User: The target is a bacterial DUF1801 domain-containing protein.

Target sequence: MQEFKADNIDQYIALFSPEVQKRLSEIREMVHEQVPGVEETIKYNMPTFFLQGNLLHFAAYKNHIAMYPAPGGDSALAKEIEPYIKGKSTLQFPLKNDLPYDLIRKIIIALVRDHKSRHQIKNQVS

Starting nanobody, numbered sequentially along the chain: QVQLVESGGGLVQAGGSLRLSCAASGSTEDIFGYGWYRQAPGKQRELVAAIIGDDDTYYADSVKGRFTLSRDNAKNTVYLQMNSLKPEDTAVYYCNVMSSNDYWGQGTQVTVSS

Co-folded model of the target and the binder:
């Protein structure tokens, strides 16, 4: 496991090689695209997106990028993510392959849905 | 909602050992991370060790090789085994569990005398 101290996502991404920086930046961009108004922070020394609670996290390791948590609830999506699941709550995307961008976008959308359901958005008009 | 019960702190001589535990109860099915933070007087709180997802771990450089994090998933409990303690490890240690919300323990004092 690579260990670095970073105070924000810019600093975190800068610690890695250009190829890893590109993948981390692409995930970061996809989250902002799908989740307007999302906030960035660092928790457990990893990039964290926050929107009235922890929405999702990602981190780079030696041979893969991880995302947490794995989404729940959708049997079609569960089948698509199965090759990337480790255990119950971790998604791993090997660095030897391109990121599955369309799938990651679906994952982000599902995590937003799960998150809104848990947090009972006060307006309940969304 | 998650409740945390921390235990295991205390006073110990340099070179000694302590084992902290943190038991989570309540809505535990959405927990994907357990962490220990510490805060010494006059210093900022710092992350000491964490288990993230299923098997990913983090240790601060200052504790690598001395501290070991483990968990008992059946009990939703995480343990921090602290060996070879130094006066610099003196701090309040806080358990954190991460889910869609963060939950914090009340803290347990660890004091290492020289």
């Amino acid at each position: 496991m690579q260990e670095f101290k970073a105070d924000n996502i810019d600093q975190y991404i800068a610690l890695f090689s250009p190829e890893v920086q590109k993948r981390l930046s692409e995930i970061r961009e996809m989250v902002h695209e799908q989740v307007p108004g999302v906030e960035e922070t660092i928790k457990y020394n990893m990039p964290t997106f926050f929107l009235q609670g922890n929405l999702l996290h990602f981190a780079a390791y030696k041979n893969h990028i991880a995302m947490y948590p794995a989404p729940g609830g959708d049997s079609a999506l569960a089948k698509e993510i199965e090759p990337y699941i480790k255990g119950k709550s971790t998604l791993q995307f090997p660095l030897k392959n391109d990121l599955p961008y369309d799938l990651i976008r679906k994952i982000i959308i599902a995590l937003v849905r799960d998150h809104k359901s848990r947090h009972q958005i006060k307006n309940q008009v969304s | 909602q998650v409740q945390l019960v921390e235990s295991g702190g205390g006073l110990v001589q340099a070179g000694g050992s302590l084992r902290l535990s943190c038991a989570a109860s309540g809505s535990t099915e959405d927990i994907f991370g357990y962490g220990w933070y510490r805060q010494a007087p006059g210093k900022q709180r710092e992350l000491v060790a964490a288990i993230i997802g299923d098997d990913d771990t983090y240790y601060a450089d200052s504790v690598k090789g001395r501290f070991t994090l483990s968990r008992d998933n059946a009990k939703n409990t995480v343990y921090l085994q602290m060996n070879s303690l130094k006066p610099e490890d003196t701090a309040v240690y806080y358990c954190n569990v991460m889910s869609s919300n963060d939950y914090w323990g009340q803290g347990t004092q660890v004091t290492v005398s020289s």

All structures and binding effects here, however plausible, are computed predictions rather than measurements.

What does p.Tyr34Arg + p.Asp54Glu do to the binder?

Expert: This mutant is predicted to bind about as well as the start, which remains the incumbent. Binder position 34, in CDR1, only grazes target Tyr44 with either side chain. In CDR2, Asp54 hydrogen-bonds to the target loop at Lys88, Ser89 and Thr90, whereas the longer Glu keeps only the Lys88 backbone bond and a contact with Gly87. The contacts do not explain why that loss is tolerated.

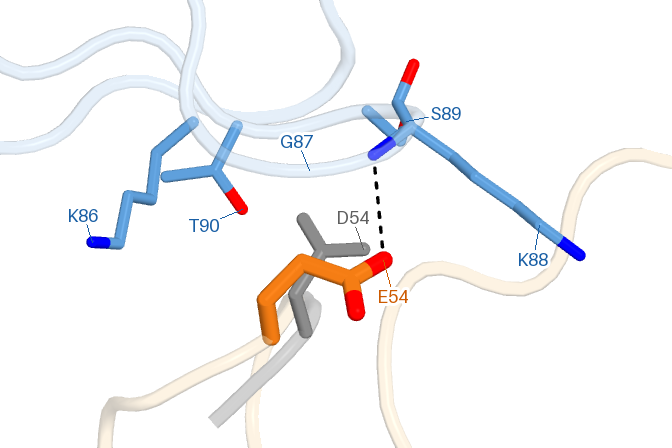
Binder p.Asp54Glu beside target Lys86 to Thr90, with the old side chain gray, the new one orange and target residues blue. In every panel, a dashed line is a polar contact in that particular model; the description keeps to bonds found in a majority of the models.

User: What about p.Val97Leu + p.Ser100Tyr?

Expert: It is predicted to bind better and becomes the incumbent. In CDR3, Tyr100 keeps serine's backbone hydrogen bond to target Asn54 and also lies against target Arg118, hydrogen-bonding to it. An aromatic ring suits arginine's flat, charged end, so this is a likely source of the gain. Binder Leu97, like Val, hardly reaches target Tyr44, though it may contribute indirectly.

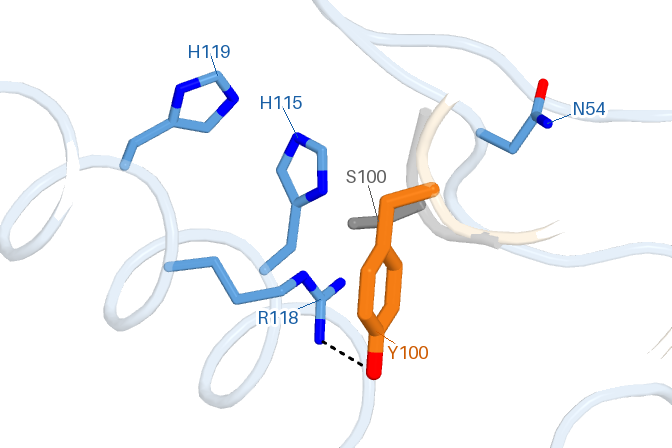
Binder p.Ser100Tyr with target Asn54, His115, Arg118 and His119.

User: How does p.Ile52Val + p.Asp54Gly fare?

Expert: The prediction is worse binding, so neither substitution is kept. In CDR2, Ile52 rests against target Tyr44, Met46 and Tyr68, but the smaller Val reaches only Tyr68. Gly54 gives up aspartate's hold on the target's Gly87 to Thr90 loop. The binder shifts, plausibly because two supports weaken together.

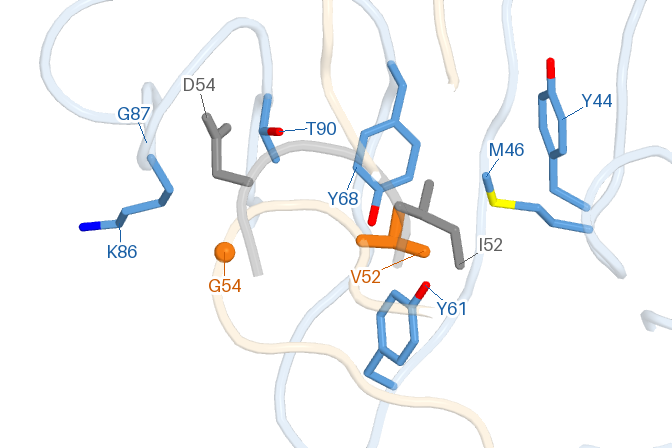
Binder p.Ile52Val + p.Asp54Gly near target Tyr44, Met46, Tyr68 and Thr90.

User: And p.Asp55Pro + p.Tyr100Thr?

Expert: That mutant is predicted to bind far worse than the incumbent. Binder Thr100 still hydrogen-bonds to target Arg118 and now meets Pro69, but loses the backbone bond to Asn54. Binder position 55 only skims target Lys86 either way. The nanobody repositions, and its Gly33 and Gly35 lose backbone bonds to target Tyr44. Rigid proline may distort CDR2, although the two effects cannot be separated.

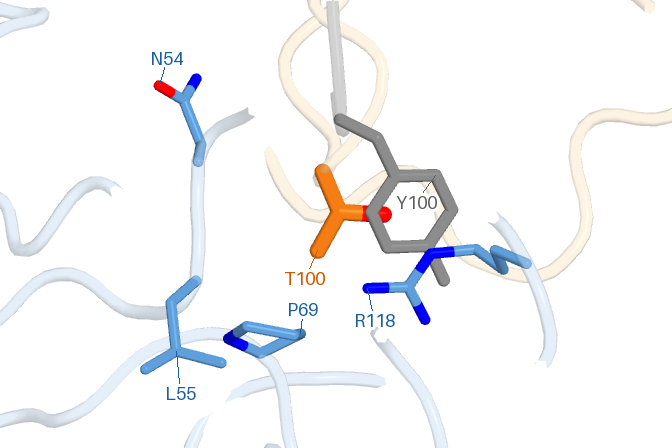
Binder p.Tyr100Thr with target Asn54, Leu55, Pro69 and Arg118.

User: What happens with p.Met98Leu + p.Asn101Asp?

Expert: Binding is predicted to be worse, and the incumbent stays. In CDR3, Leu98 retains methionine's contacts with target Tyr44 and His57 and adds backbone bonds, but leaves Lys43. Binder Asp101, replacing a peripheral Asn, forms a salt bridge with that lysine. Hydrogen bonds lost elsewhere, including one from binder Asp54 to target Thr90, may outweigh these gains.

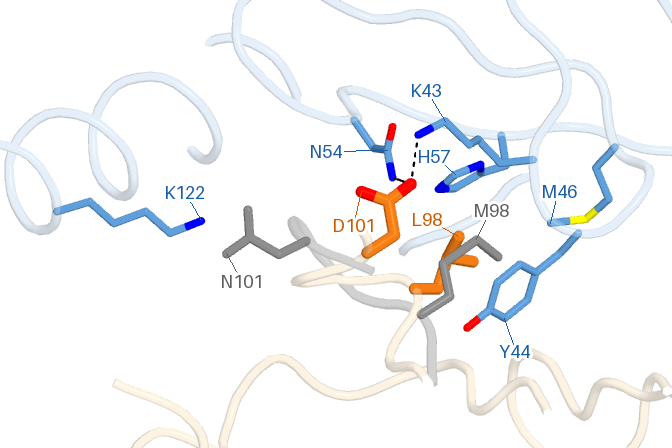
Binder p.Met98Leu + p.Asn101Asp among target Lys43, Tyr44, Asn54 and His57.

User: What does p.Phe32Leu + p.Met98Glu do?

Expert: The pair is predicted to bind better, and both substitutions carry forward. Where binder Met98 simply leans on target Lys43, Tyr44 and His57, Glu forms a salt bridge with Lys43 and a hydrogen bond with His57. A carboxylate appears to suit this polar, basic patch. In CDR1, Leu32 keeps phenylalanine's contacts with target Tyr68 and Pro69 but releases His57, which binder Ile52 now touches. Either substitution could contribute.

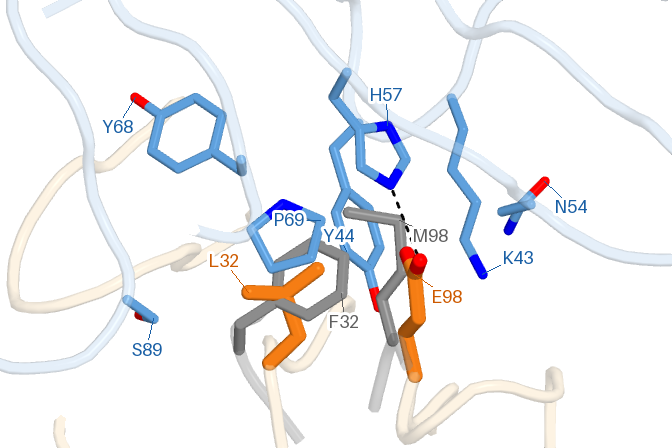
Binder p.Phe32Leu + p.Met98Glu with target Lys43, His57, Tyr68 and Pro69.

User: How about p.Glu29Trp + p.Gly53Leu?

Expert: Far worse binding is predicted, so it is dropped. In CDR1, Glu29 has no stable partner, while Trp reaches target Arg118 and Ile121. In CDR2, Leu53 presses against target Tyr68 and Ser89, which glycine merely brushes. The added bulk may unseat other residues: binder Leu32 loses target Pro69, and binder Ile52 loses target His57.

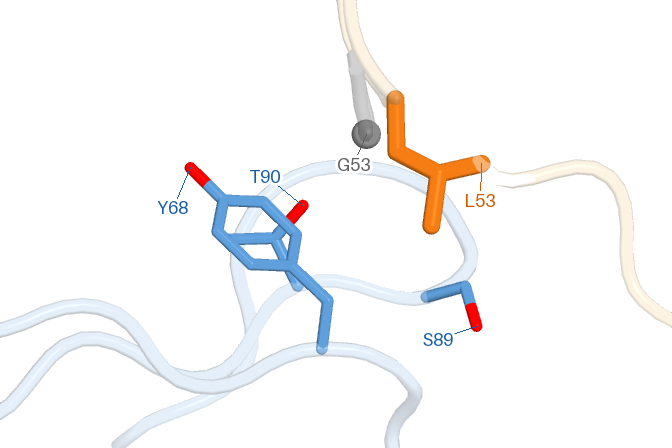
Binder p.Gly53Leu beside target Tyr68, Ser89 and Thr90.

User: And p.Gly53Leu + p.Tyr100Trp?

Expert: This too is predicted to bind far worse. Binder Trp100 keeps tyrosine's contact with target Arg118 and adds Pro69. Binder Leu53 again meets target Ser89, and the neighbouring Ile52 again parts from target His57. Both Leu53 mutants fare badly, suggesting that CDR2 needs glycine's smallness or flexibility here, though neither isolates it.

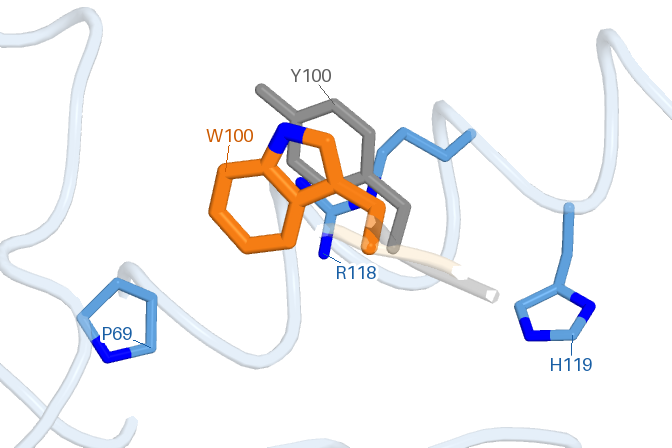
Binder p.Tyr100Trp with target Pro69, Arg118 and His119.

User: What comes of p.Gly33Trp + p.Glu98Gln?

Expert: Against the incumbent, it is predicted to bind far worse. In CDR1, Gly33's backbone bond to target Tyr44 gives way to a large ring lodged among Tyr44, Met46, His57 and Tyr68. Binder Leu32 and Asp56 lose their packing against target Tyr68, which suggests crowding. Meanwhile, neutral Gln98 keeps the hydrogen bond to target His57 but cannot form the Lys43 salt bridge.

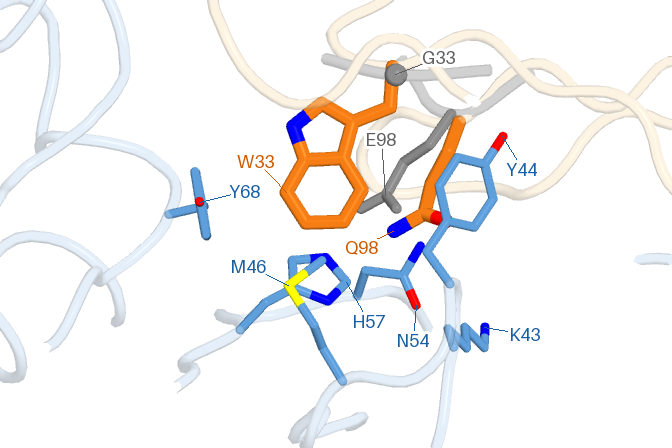
Binder p.Gly33Trp + p.Glu98Gln among target Lys43, Tyr44, His57 and Tyr68.

User: What about p.Gly33Lys + p.Gly53Arg?

Expert: It is predicted to bind far worse. In the incumbent, Gly33 bonds to target Tyr44 and Gly53 sits lightly by target Tyr68, Ser89 and Thr90. The mutant cannot be placed reliably, so its contacts are unknown. Long, positive side chains may fit poorly in tight spaces on a surface already bearing lysines.

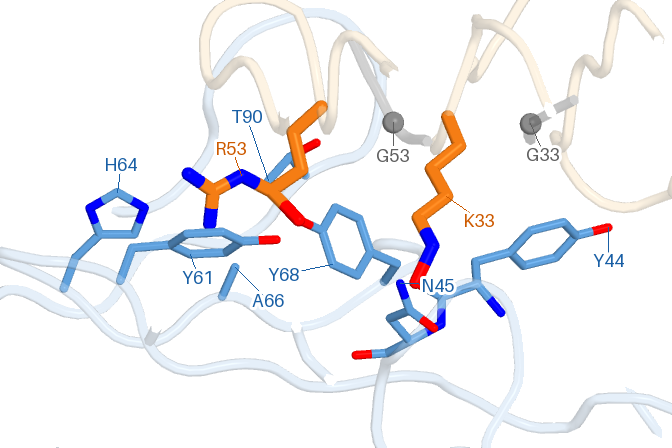
Binder p.Gly33Lys + p.Gly53Arg with target Tyr44, Tyr61, Tyr68 and Thr90.

User: How does p.Tyr34Phe + p.Tyr58Arg compare?

Expert: Better binding is predicted, making this the incumbent. In CDR2, Tyr58 just rests on target Asn45, whereas Arg hydrogen-bonds to the backbone of target Tyr44 and Asn45 and to Tyr61, while lying along Met46. Its reach and hydrogen-bond donors probably suit this site. Binder Tyr37 also gains a bond to the target's Tyr44 backbone. Binder Phe34 loses tyrosine's faint touch on that residue, so any contribution from it is probably indirect.

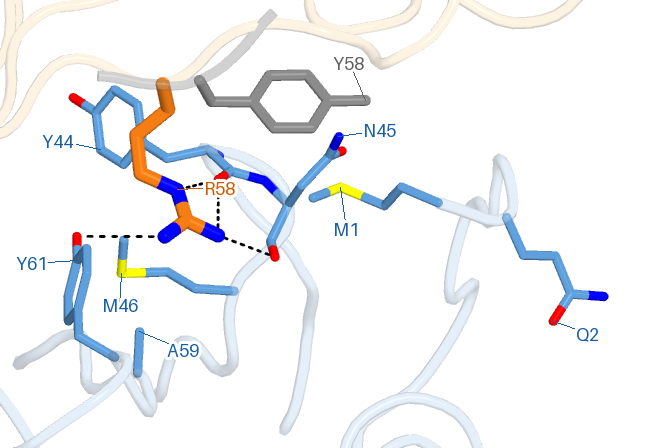
Binder p.Tyr58Arg beside target Tyr44, Asn45, Met46 and Tyr61.

User: And p.Gly33Phe + p.Asn101Phe?

Expert: This mutant is predicted to bind worse and is set aside. Both binder positions go from marginal to close contact, Phe33 with target Tyr44, His57 and Tyr68, and Phe101 with target Arg118 and His119. However, binder Ala50 loses target Tyr44 and binder Ile52 loses target His57. As with Trp, a ring at position 33 seems to compete with existing packing.

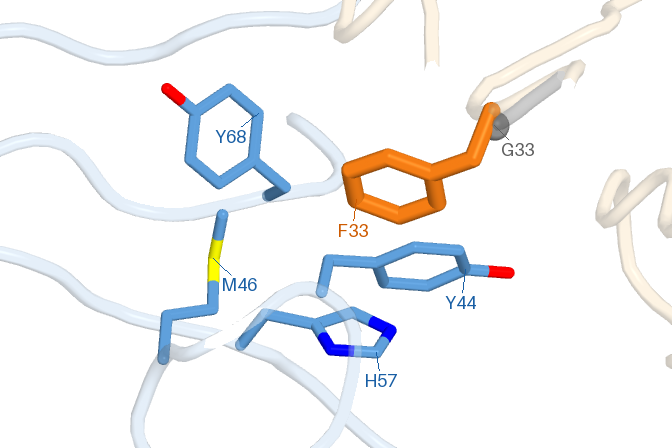
Binder p.Gly33Phe among target Tyr44, Met46, His57 and Tyr68.

User: What is the effect of p.Arg58Gly + p.Tyr100Trp?

Expert: Predicted binding is worse. Binder Gly58 forfeits arginine's hydrogen bonds and only grazes target Phe4, while binder Tyr37 loses its bond to target Tyr44. Binder Trp100 lies against target Arg118 just as Tyr does, so the missing arginine is the likelier cause.

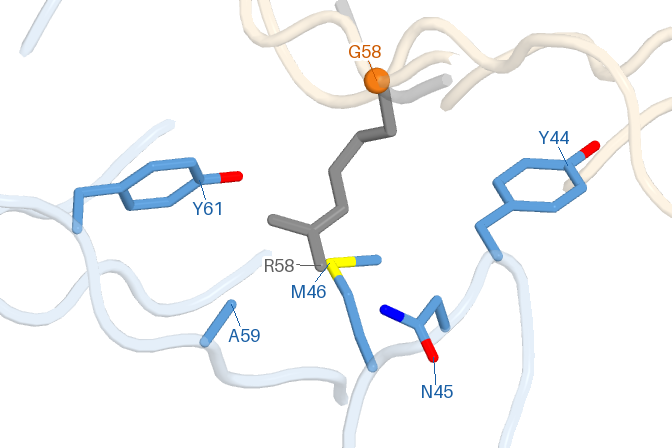
Binder p.Arg58Gly with target Tyr44, Asn45, Met46 and Tyr61.

User: What about p.Asp54Tyr + p.Arg58Phe?

Expert: The incumbent holds, as this pair is predicted to bind worse. Binder Tyr54 contacts target Lys86 and Gly87, but of aspartate's hydrogen bonds only the one from its own backbone to Thr90 survives. Binder Phe58 touches target Met46 and Tyr61 without arginine's bonds. Aromatic packing appears a poor exchange for these polar networks.

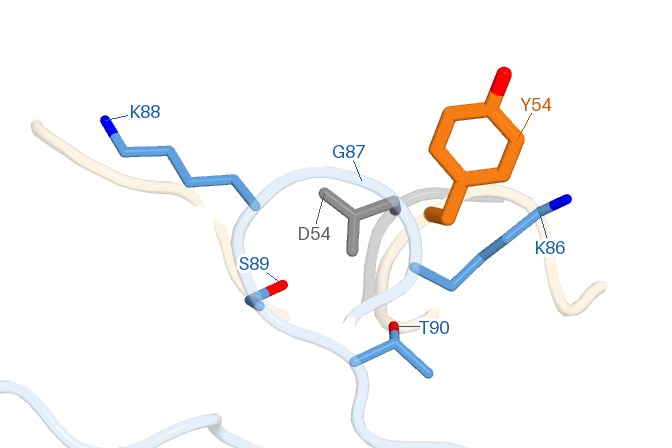
Binder p.Asp54Tyr beside target Lys86 to Thr90.

User: How does p.Leu32Thr + p.Arg58Asn do?

Expert: Predicted binding is essentially unchanged, and the incumbent stays. Binder Thr32 keeps target Pro69 but loses Tyr68. Binder Asn58 retains only arginine's hydrogen bond to the target's Tyr44 backbone. Gly, Phe and Tyr all lack that bond, which hints that it is the important one at position 58.

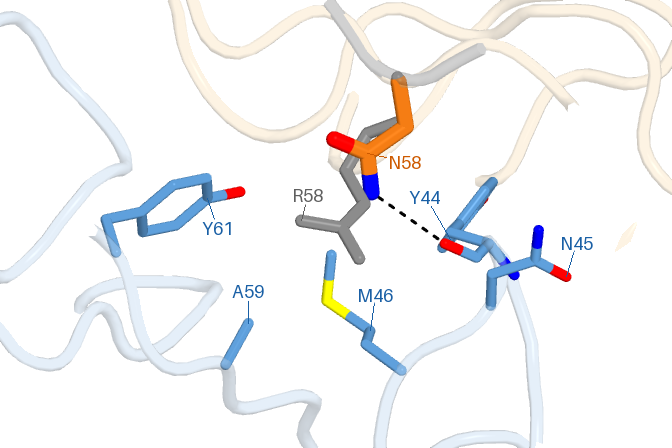
Binder p.Arg58Asn near target Tyr44, Asn45, Met46 and Tyr61.

User: And p.Ile52Leu + p.Asp54Glu?

Expert: It is predicted to bind far worse. Binder Leu52, branched differently from Ile, keeps target Tyr44, Met46 and Tyr68 but misses His57. Binder Glu54 touches target Gly87 and makes none of aspartate's hydrogen bonds. Glu54 is tolerated in the first mutant, where it still bonds to target Lys88, so the drop may reflect Leu52, the complete loss of bonds to that loop, or both.

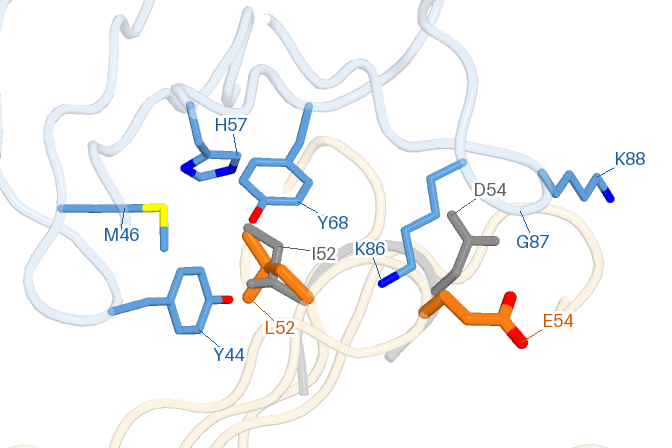
Binder p.Ile52Leu + p.Asp54Glu with target Tyr44, His57, Tyr68 and Gly87.

User: What happens with p.Arg58Tyr + p.Tyr100Arg?

Expert: Worse binding is predicted. Restoring binder Tyr58 trades arginine's hydrogen bonds for simple contact with target Asn45. Binder Arg100 still lies against target Arg118, but now brings like charges together. Both could be costly, despite a new salt bridge from binder Asp30 to target Arg118.

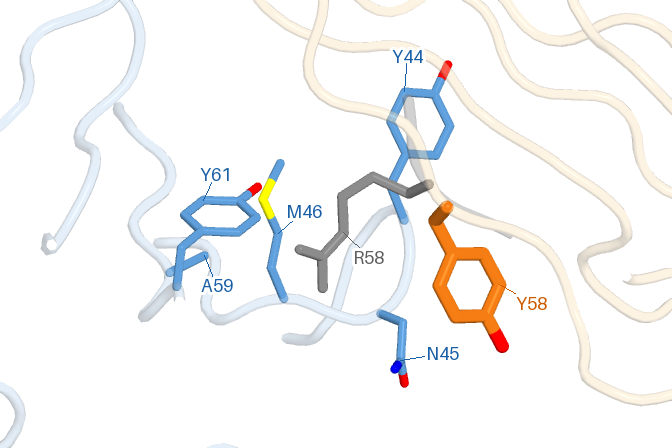
Binder p.Arg58Tyr alongside target Tyr44, Asn45, Met46 and Tyr61.

User: Which design is best overall?

Expert: The incumbent, carrying p.Phe32Leu + p.Tyr34Phe + p.Tyr58Arg + p.Val97Leu + p.Met98Glu + p.Ser100Tyr. It is predicted to bind far better than the start, with a confidently modelled interface.

Its sequence: QVQLVESGGGLVQAGGSLRLSCAASGSTEDILGFGWYRQAPGKQRELVAAIIGDDDTRYADSVKGRFTLSRDNAKNTVYLQMNSLKPEDTAVYYCNLESYNDYWGQGTQVTVSS

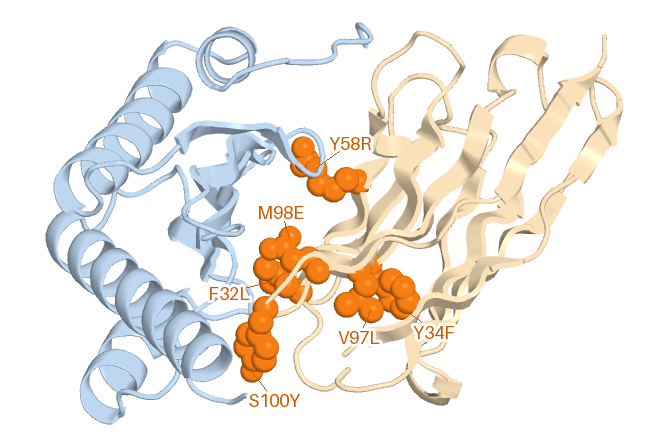
The whole final complex, with the target pale blue, the binder pale orange and side chains that differ from the start as orange spheres.

User: What does this target want from a binder?

Expert: The predictions favor a snug hydrophobic centre ringed by polar partners, although paired substitutions make each position's role an inference. Centrally, binder Ile52 fits target Tyr44, Met46, His57 and Tyr68, while binder Tyr37, Leu47 and Ala50 gather around target Tyr44 and binder Leu32 covers target Pro69.

Around these, they favor a short acid, Asp54, for the target's Gly87 to Thr90 loop, and another acid, Glu98, for target Lys43 and His57. Binder position 58 does best with a hydrogen-bond donor for the target's Tyr44 backbone, Arg or perhaps Asn, and position 100 with Tyr against target Arg118.

They disfavor enlarging binder Gly33 or Gly53, reshaping Ile52, and placing proline at 55 or a positive charge at 100. Bulky side chains that add contacts while displacing established ones tend to be predicted to bind worse.